# Recognition of a CdiI immunity protein by a helical minibinder

A proline at the start of a short helix marks the middle of the binding site on this target, a CdiI immunity protein domain-containing protein from Stenotrophomonas. An aspartate precedes it, and small residues follow, leaving the backbone within reach of a partner.

Target sequence: MIDFDESADVAKTLAWYMSSFFEGCEEGFVADFMVFCWQTLDPGSVAATDLRGDLFDACAGQLRELLQSVEETCGPWSPPAFWKRYIEWADYATLFSIEDQREFAQHDPGYIEPAFSVFAFTGGQEMRAEAMTVLAGCAASSTKRASYVRSVIESRLRVEAFAVRTR

Starting minibinder, 85 residues: MSPLAERVVEVWQRLFDLNLGYHPKARALIRRLLAKRDDGEAFNRAMEEAARRIREAAADDPEFVELFDEFAELLMELMRERRER

Backbone model:
């Protein structure tokens, strides 16, 4: 693994996102940047990378700016709109009900990524086929967004497999 | 990564697996605590308060509470180690 170089990798990746980010850039890129900042701040990531304080602060500031700008700059059913709701729910406990998550997963046939959250947070009862399609797509991407989505789906599957074995 | 950091990551992964069924507010609290990790006394006080709030909020899930207590202790020790380098 590359744990001892991960702060350097974070710095390079952040610089790349910041230099590539512009008003009107592709919405998938905006979501990738949002989740990169968010997941860099994840307690497990901070522990694993020994993340420098200045990089932590830079990612936190950048995430705040991105979250504040989504409603003015991105479509209401877009990947950035979904991730703003998800991140705010996860970090700040704002309302993001299962019904809201379902609406995102079903609103646009071309954007089924939110099925991962419906699947995970209904105990695996809903949108399993869609979540497996999303999981397969995660293999094609090296972004923190794809990694996070994969890890949530895999966590649900792991919990299911453990429950079967312990019966 | 160090053995202590590996242990923190392992316990965090177990909390992540359990966390899919508990209140999101605990996640937000942990993320905010890390912003203050350079002030050891303030960090430790905040981490202990987070553990207390989790004990109250998840009293019906003793596995989660025990694991969070372990996480909190390990994270405080890891951050202490890193501050002392």
């Amino acid at each position: 693994m590359i744990d001892f170089d991960e702060s350097a990798d974070v710095a390079k990746t952040l610089a790349w996102y910041m230099s590539s980010f512009f008003e009107g850039c592709e919405e998938g890129f905006v979501a990738d940047f949002m989740v990169f900042c968010w997941q860099t701040l994840d307690p497990g990531s901070v522990a694993a990378t020994d993340l420098r304080g200045d990089l932590f602060d830079a990612c936190a500031g950048q995430l705040r700016e991105l979250l504040q700008s989504v409603e003015e700059t991105c479509g209401p059913w877009s990947p950035p709109a979904f991730w703003k709701r998800y991140i705010e729910w996860a970090d700040y406990a704002t309302l993001f009900s299962i019904e809201d998550q379902r609406e995102f997963a079903q609103h646009d046939p071309g954007y089924i990524e939110p099925a991962f959250s419906v699947f995970a947070f209904t105990g695996g009862q809903e949108m399993r086929a869609e979540a497996m399609t999303v999981l397969a797509g995660c293999a094609a991407s090296s972004t923190k967004r794809a990694s996070y989505v994969r890890s949530v789906i895999e966590s649900r599957l792991r919990v299911e497999a453990f429950a079967v074995r312990t019966r | 990564m160090s053995p202590l950091a590996e242990r923190v990551v392992e316990v965090w992964q177990r909390l992540f697996d359990l966390n899919l069924g508990y209140h999101p507010k605990a996640r937000a609290l942990i993320r905010r605590l890390l912003a203050k990790r350079d002030d050891g006394e303030a960090f430790n006080r905040a981490m202990e308060e987070a553990a207390r709030r989790i004990r109250e909020a998840a009293a019906d899930d003793p596995e989660f509470v025990e694991l969070f207590d372990e996480f909190a202790e390990l994270l405080m020790e890891l951050m202490r180690e890193r501050r002392e380098r």

All structures and binding effects described here are computed, and none has been measured.

At the start, binder W12, I30 and L34 gather around that proline, target P43. Binder F16 and D17 meet the target helix spanning Y148 to R158, while binder R82 and R85 reach target D50. Mutations always refer to the binder, and each variant is made from, and compared with, the best design so far.

## The target helix around S155

With F16W+L20S+F71I, computed binding goes down sharply. Binder F16 lies against target Y148, S151, V152 and S155, whereas tryptophan keeps only Y148. Serine gives up the leucine's contacts with target F121 and R156, and position 71 loses a faint touch on target P43. The binder shifts, perhaps because the larger ring fits poorly just as nonpolar surface is removed nearby.

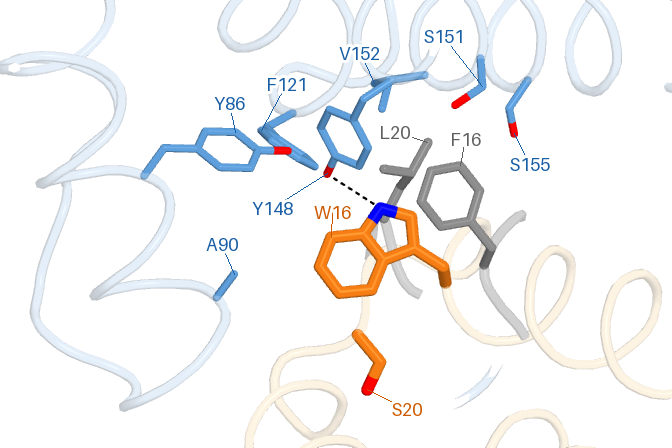
F16W and L20S near target F121, Y148, V152 and S155, with old side chains in gray, new ones in orange and target residues in blue. The close-ups each come from a single predicted structure, whose polar contacts are dashed; the text counts only contacts that most of the models share.

D17A+L20P+R32G is a poorer predicted binder. Alanine still touches target S155 but cannot make the aspartate's hydrogen bond to it or its salt bridge with target R158. In a shifted pose, the new proline meets target W89, A120 and F121, and binder F16 leaves target V152 and S155. Proline and glycine both tend to destabilize helices, which may add to the cost.

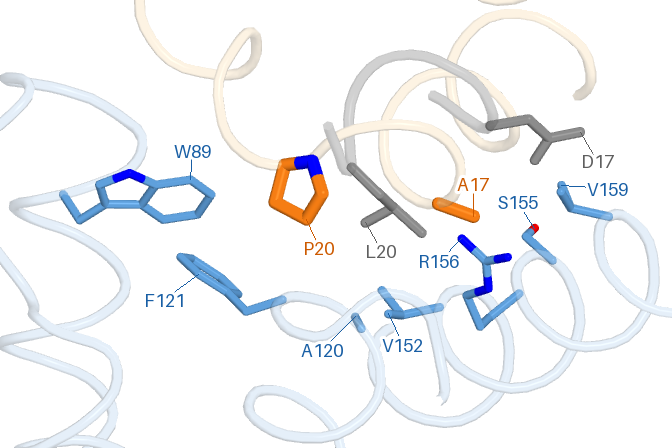
L20P and D17A beside target W89, A120, F121 and S155.

## The flanks at target D91 and L51

L20Q+R31Y leaves computed binding about the same. Glutamine only grazes the patch around target F121. Tyrosine gives up the arginine's salt bridge with target D91 but lies across target W38, D42, P43 and D91. The new packing may offset the losses, or both positions may simply be tolerant.

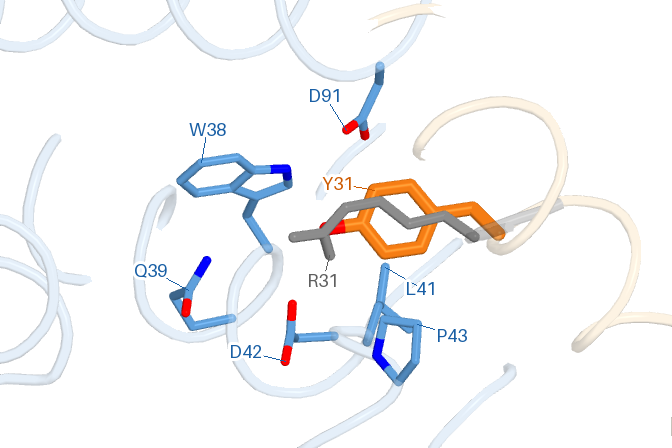
R31Y among target W38, D42, P43 and D91.

For Q13D+R37V, predicted binding is essentially unchanged. Binder Q13 only brushes target R158, binder R37 donates a hydrogen bond to the backbone of target L51, and neither replacement holds a contact. That bond appears dispensable, as exposed hydrogen bonds often are when water can substitute. The starting sequence remains the best design so far.

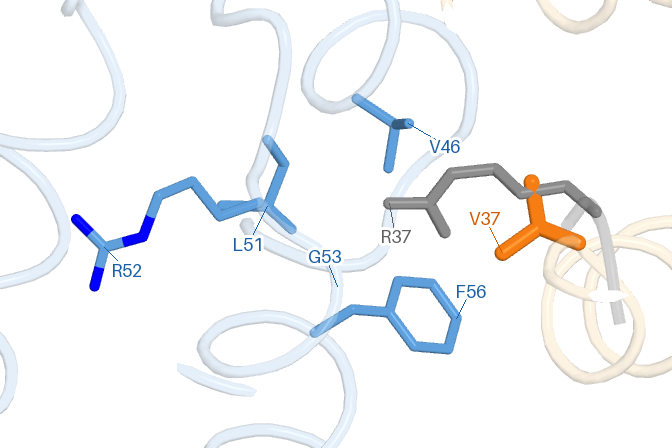
R37V near target L51, R52, G53 and F56.

## The central stretch from target D42 to D50

W12Y+L34K+R82Y is a much poorer predicted binder. Tyrosine at 12 preserves the hydrogen bond to target D42 but loses target P43. Lysine at 34 keeps target F56 while losing P43 and V46. Tyrosine at 82 forfeits the salt bridge with target D50 and the hydrogen bond to the backbone of target V46. Both the thinner packing around the proline and the missing charge pair are plausible causes.

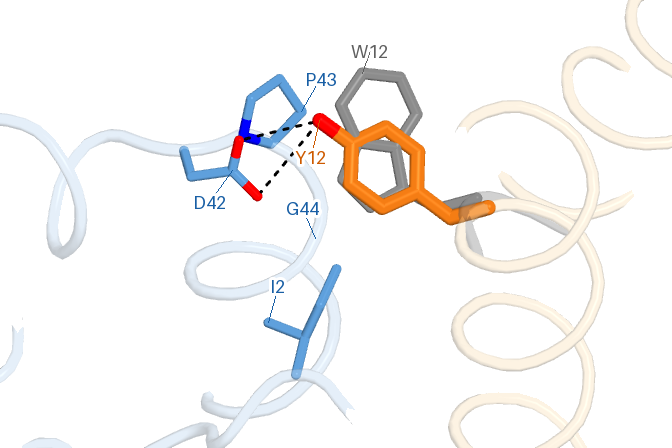
W12Y with target I2, D42, P43 and G44.

Computed binding falls steeply with W12M+D17N+L78V. The complex cannot be modelled reliably, so only the old contacts offer clues. Methionine lacks the ring NH that tryptophan can offer target D42, asparagine lacks the charge that pairs with target R158, and valine has less reach than leucine toward target A47.

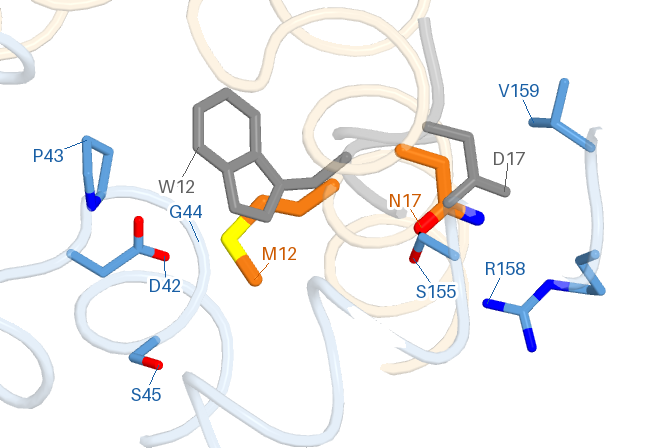
W12M and D17N with target D42, P43, S155 and R158.

Q13G+D17E+R82V also sends computed binding far down, again without a dependable placement on the target. Glutamate retains the aspartate's charge, though its extra length may not suit target S155 and R158. Valine cannot reproduce the arginine's polar bonds to target V46, A47 and D50, and glycine may loosen the binder's first helix.

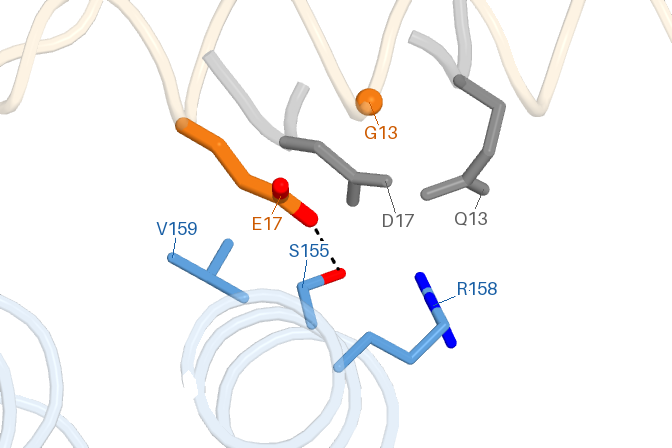
D17E and Q13G near target S155, R158 and V159.

The variant H23F+L34V+L78Q is a far poorer predicted binder. Binder L34 spans target P43, V46 and F56, but the shorter valine reaches only V46. Glutamine at 78 gains a hydrogen bond to the backbone of target A47, while binder R82 loses its own to target V46 and A47. Position 23 makes no lasting contact either way. The new bond seems a poor exchange for what is lost.

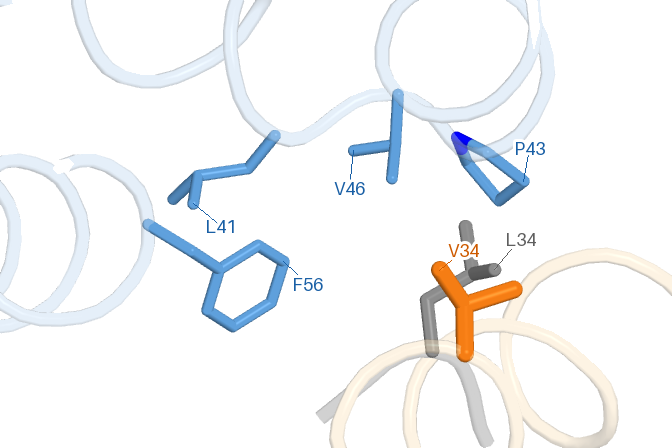
L34V facing target L41, P43, V46 and F56.

With M1N+V8F+K25L, predicted binding drops a long way. Phenylalanine extends the valine's contact with target A47 to G44, asparagine lets go of target A48, and position 25 stays off the interface. Nearby contacts rearrange: binder L34 loses target F56, and binder R82 trades the backbone of target V46 for that of A48. A bulky ring may prevent close seating on these small residues, although its effect is not isolated.

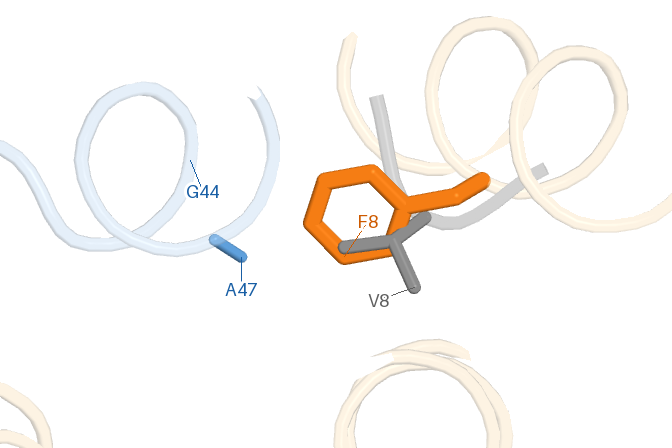
V8F beside target G44 and A47.

## Binder position 16 and the surrounding surface

M1Y+F16T+R31F lowers computed binding greatly. Threonine holds none of the contacts of binder F16 along the target helix. Phenylalanine at 31 abandons target D91 for P43, V46 and F56, and tyrosine at 1 adds target T49. The whole binder moves, taking its V8, V9 and L78 off target A47 and A48, so the added aromatic contacts apparently cannot replace the original fit.

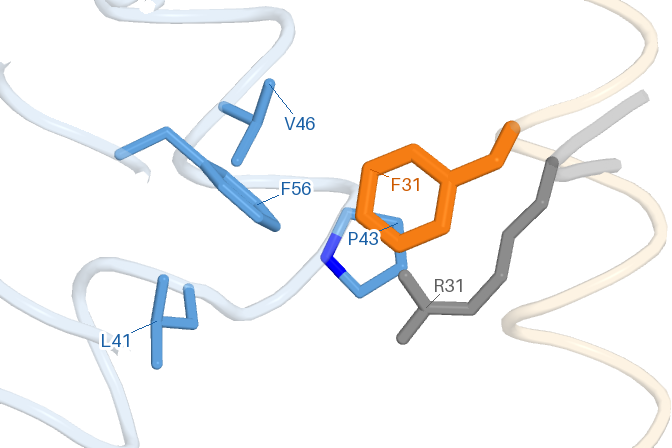
R31F near target L41, P43, V46 and F56, with the old binder laid onto the new pose.

V9K+F16H+R32Q is likewise a much poorer predicted binder. Histidine, smaller and more polar than phenylalanine, retains only target V152. Lysine still rests on target A48, and glutamine loses a marginal contact with target Y92. Binder R27 gains target W38 and P43, but binder V8 and L34 part from target A47 and F56, respectively. An aromatic ring alone may not be enough at position 16.

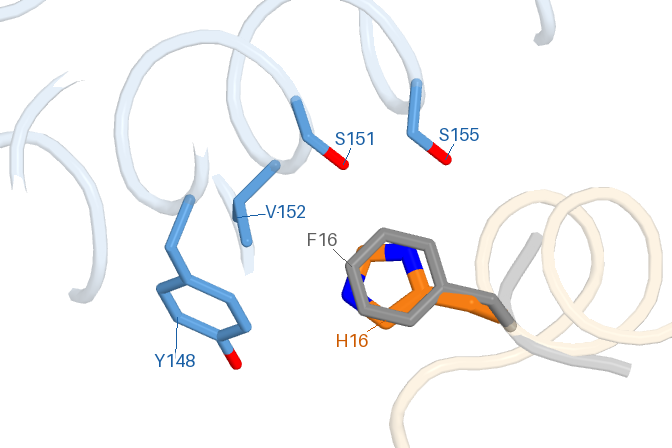
F16H against target Y148, S151, V152 and S155.

Computed binding goes down with W12Y+F16Q+R85S. Here tyrosine preserves the tryptophan's contacts with target D42, P43 and G44, which suggests that the cost lies elsewhere. Glutamine at 16 merely skims target S155, serine removes a salt bridge with target D50, and binder R82 loses part of its hold on target V46 and A47. None of the mutations up to this point is carried forward.

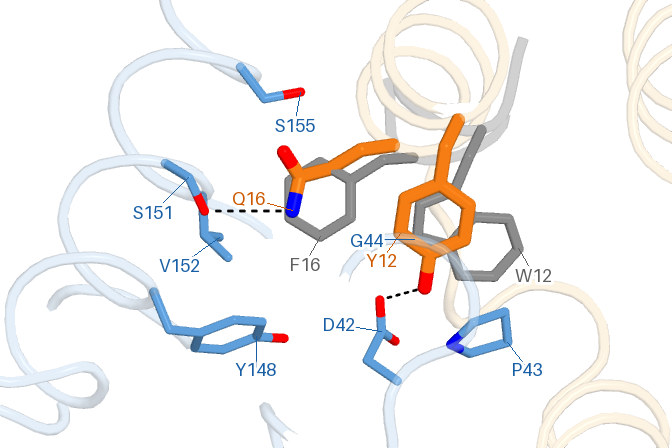
W12Y and F16Q with target D42, P43, Y148, V152 and S155.

## The binder's second helix

I30V+R37Q is a better predicted binder and becomes the best design so far. Valine sits on target P43 as isoleucine does. Glutamine replaces the hydrogen bond to target L51 with light touches on L51 and G53, and binder F16 loses target Y148. These contacts do not explain the gain.

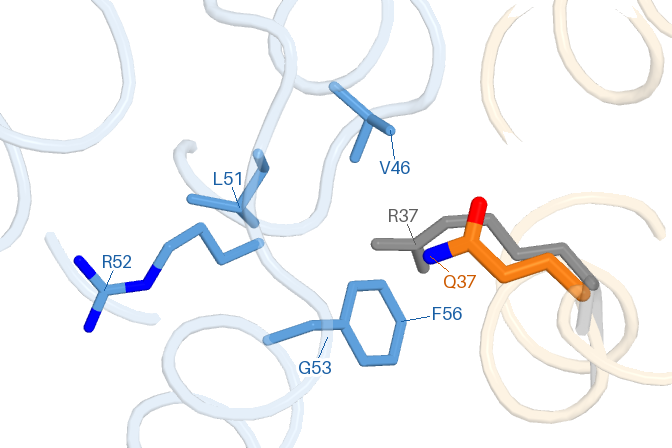
R37Q near target L51, G53 and F56.

When P24L+I54M+P62E is added to that design, computed binding goes up sharply, and all three mutations are kept. Binder P24 touches target A90, while leucine reaches target W38 as well. Binder R27 gains hydrogen bonds to target Q39 and the backbone of W38, and binder L20 picks up target V152. Leucine suits the nonpolar face of a tryptophan and is the likeliest contributor. Positions 54 and 62 make no lasting target contact, but could act through the binder's fold.

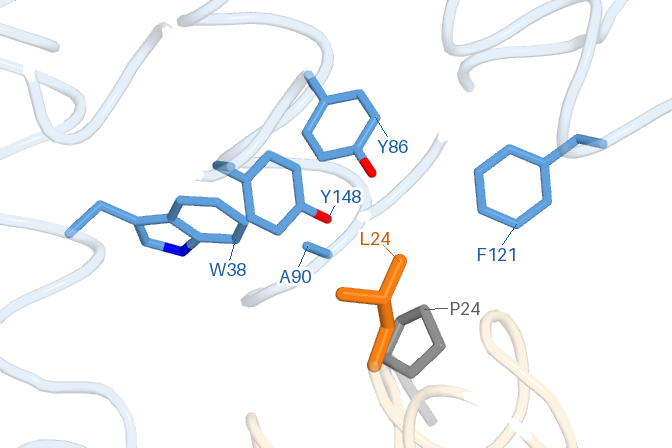
P24L among target W38, Y86, A90 and F121.

On this new background, V9L+F16D+R27H is a poorer predicted binder and is not retained. Aspartate puts a charge where phenylalanine lies against target S151, V152 and S155, and it scarcely reaches S155. Position 9 moves from target F4 and A48 to G44. Histidine at 27 forms hydrogen bonds with target W38, D42 and D91, but lacks the arginine's salt bridge with D42 and its bond to Q39. Any of these losses could contribute.

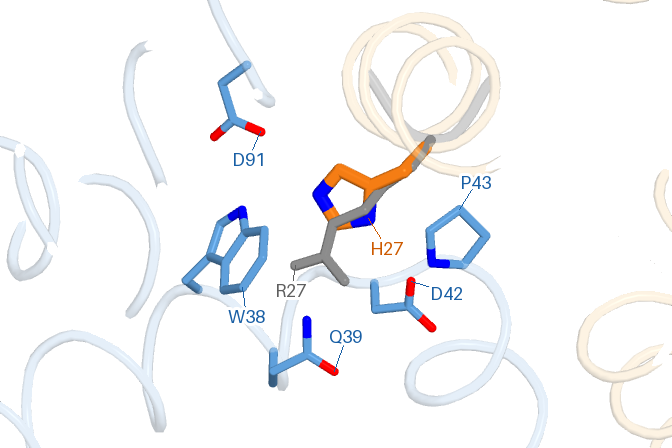
R27H with target W38, Q39, D42, P43 and D91.

## The interface as a whole

The best design overall carries P24L+I30V+R37Q+I54M+P62E. It is a far better predicted binder than the start, and its interface is modelled with confidence.

Final sequence: MSPLAERVVEVWQRLFDLNLGYHLKARALVRRLLAKQDDGEAFNRAMEEAARRMREAAADDEEFVELFDEFAELLMELMRERRER

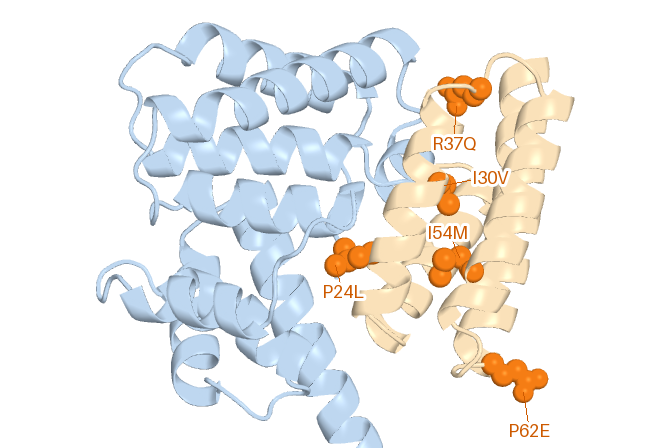
The final complex, with the target in pale blue, the binder in pale orange and side chains that differ from the start as orange spheres.

Because every variant combines mutations, the preferences at single positions are inferences. The predictions favor nonpolar cover around target P43, supplied by binder W12, V30 and L34, with W12 also donating a hydrogen bond to target D42. Along the target helix at S155, they favor phenylalanine at binder position 16 and an aspartate at 17 that pairs with target R158. Near target W38, they favor leucine at 24 and arginine at 27. At the other end, they favor leucine at 78 on target A47, with binder R82 and R85 meeting target D50 and R82 also engaging the neighboring backbone.

Binder position 37 appears not to need its arginine, and positions 20 and 31 accept glutamine and tyrosine together. The predictions disfavor variants that make position 16 larger or more polar, shorten or charge L34, remove R82, crowd position 8 with a ring, or introduce glycine or proline into the contacting helices.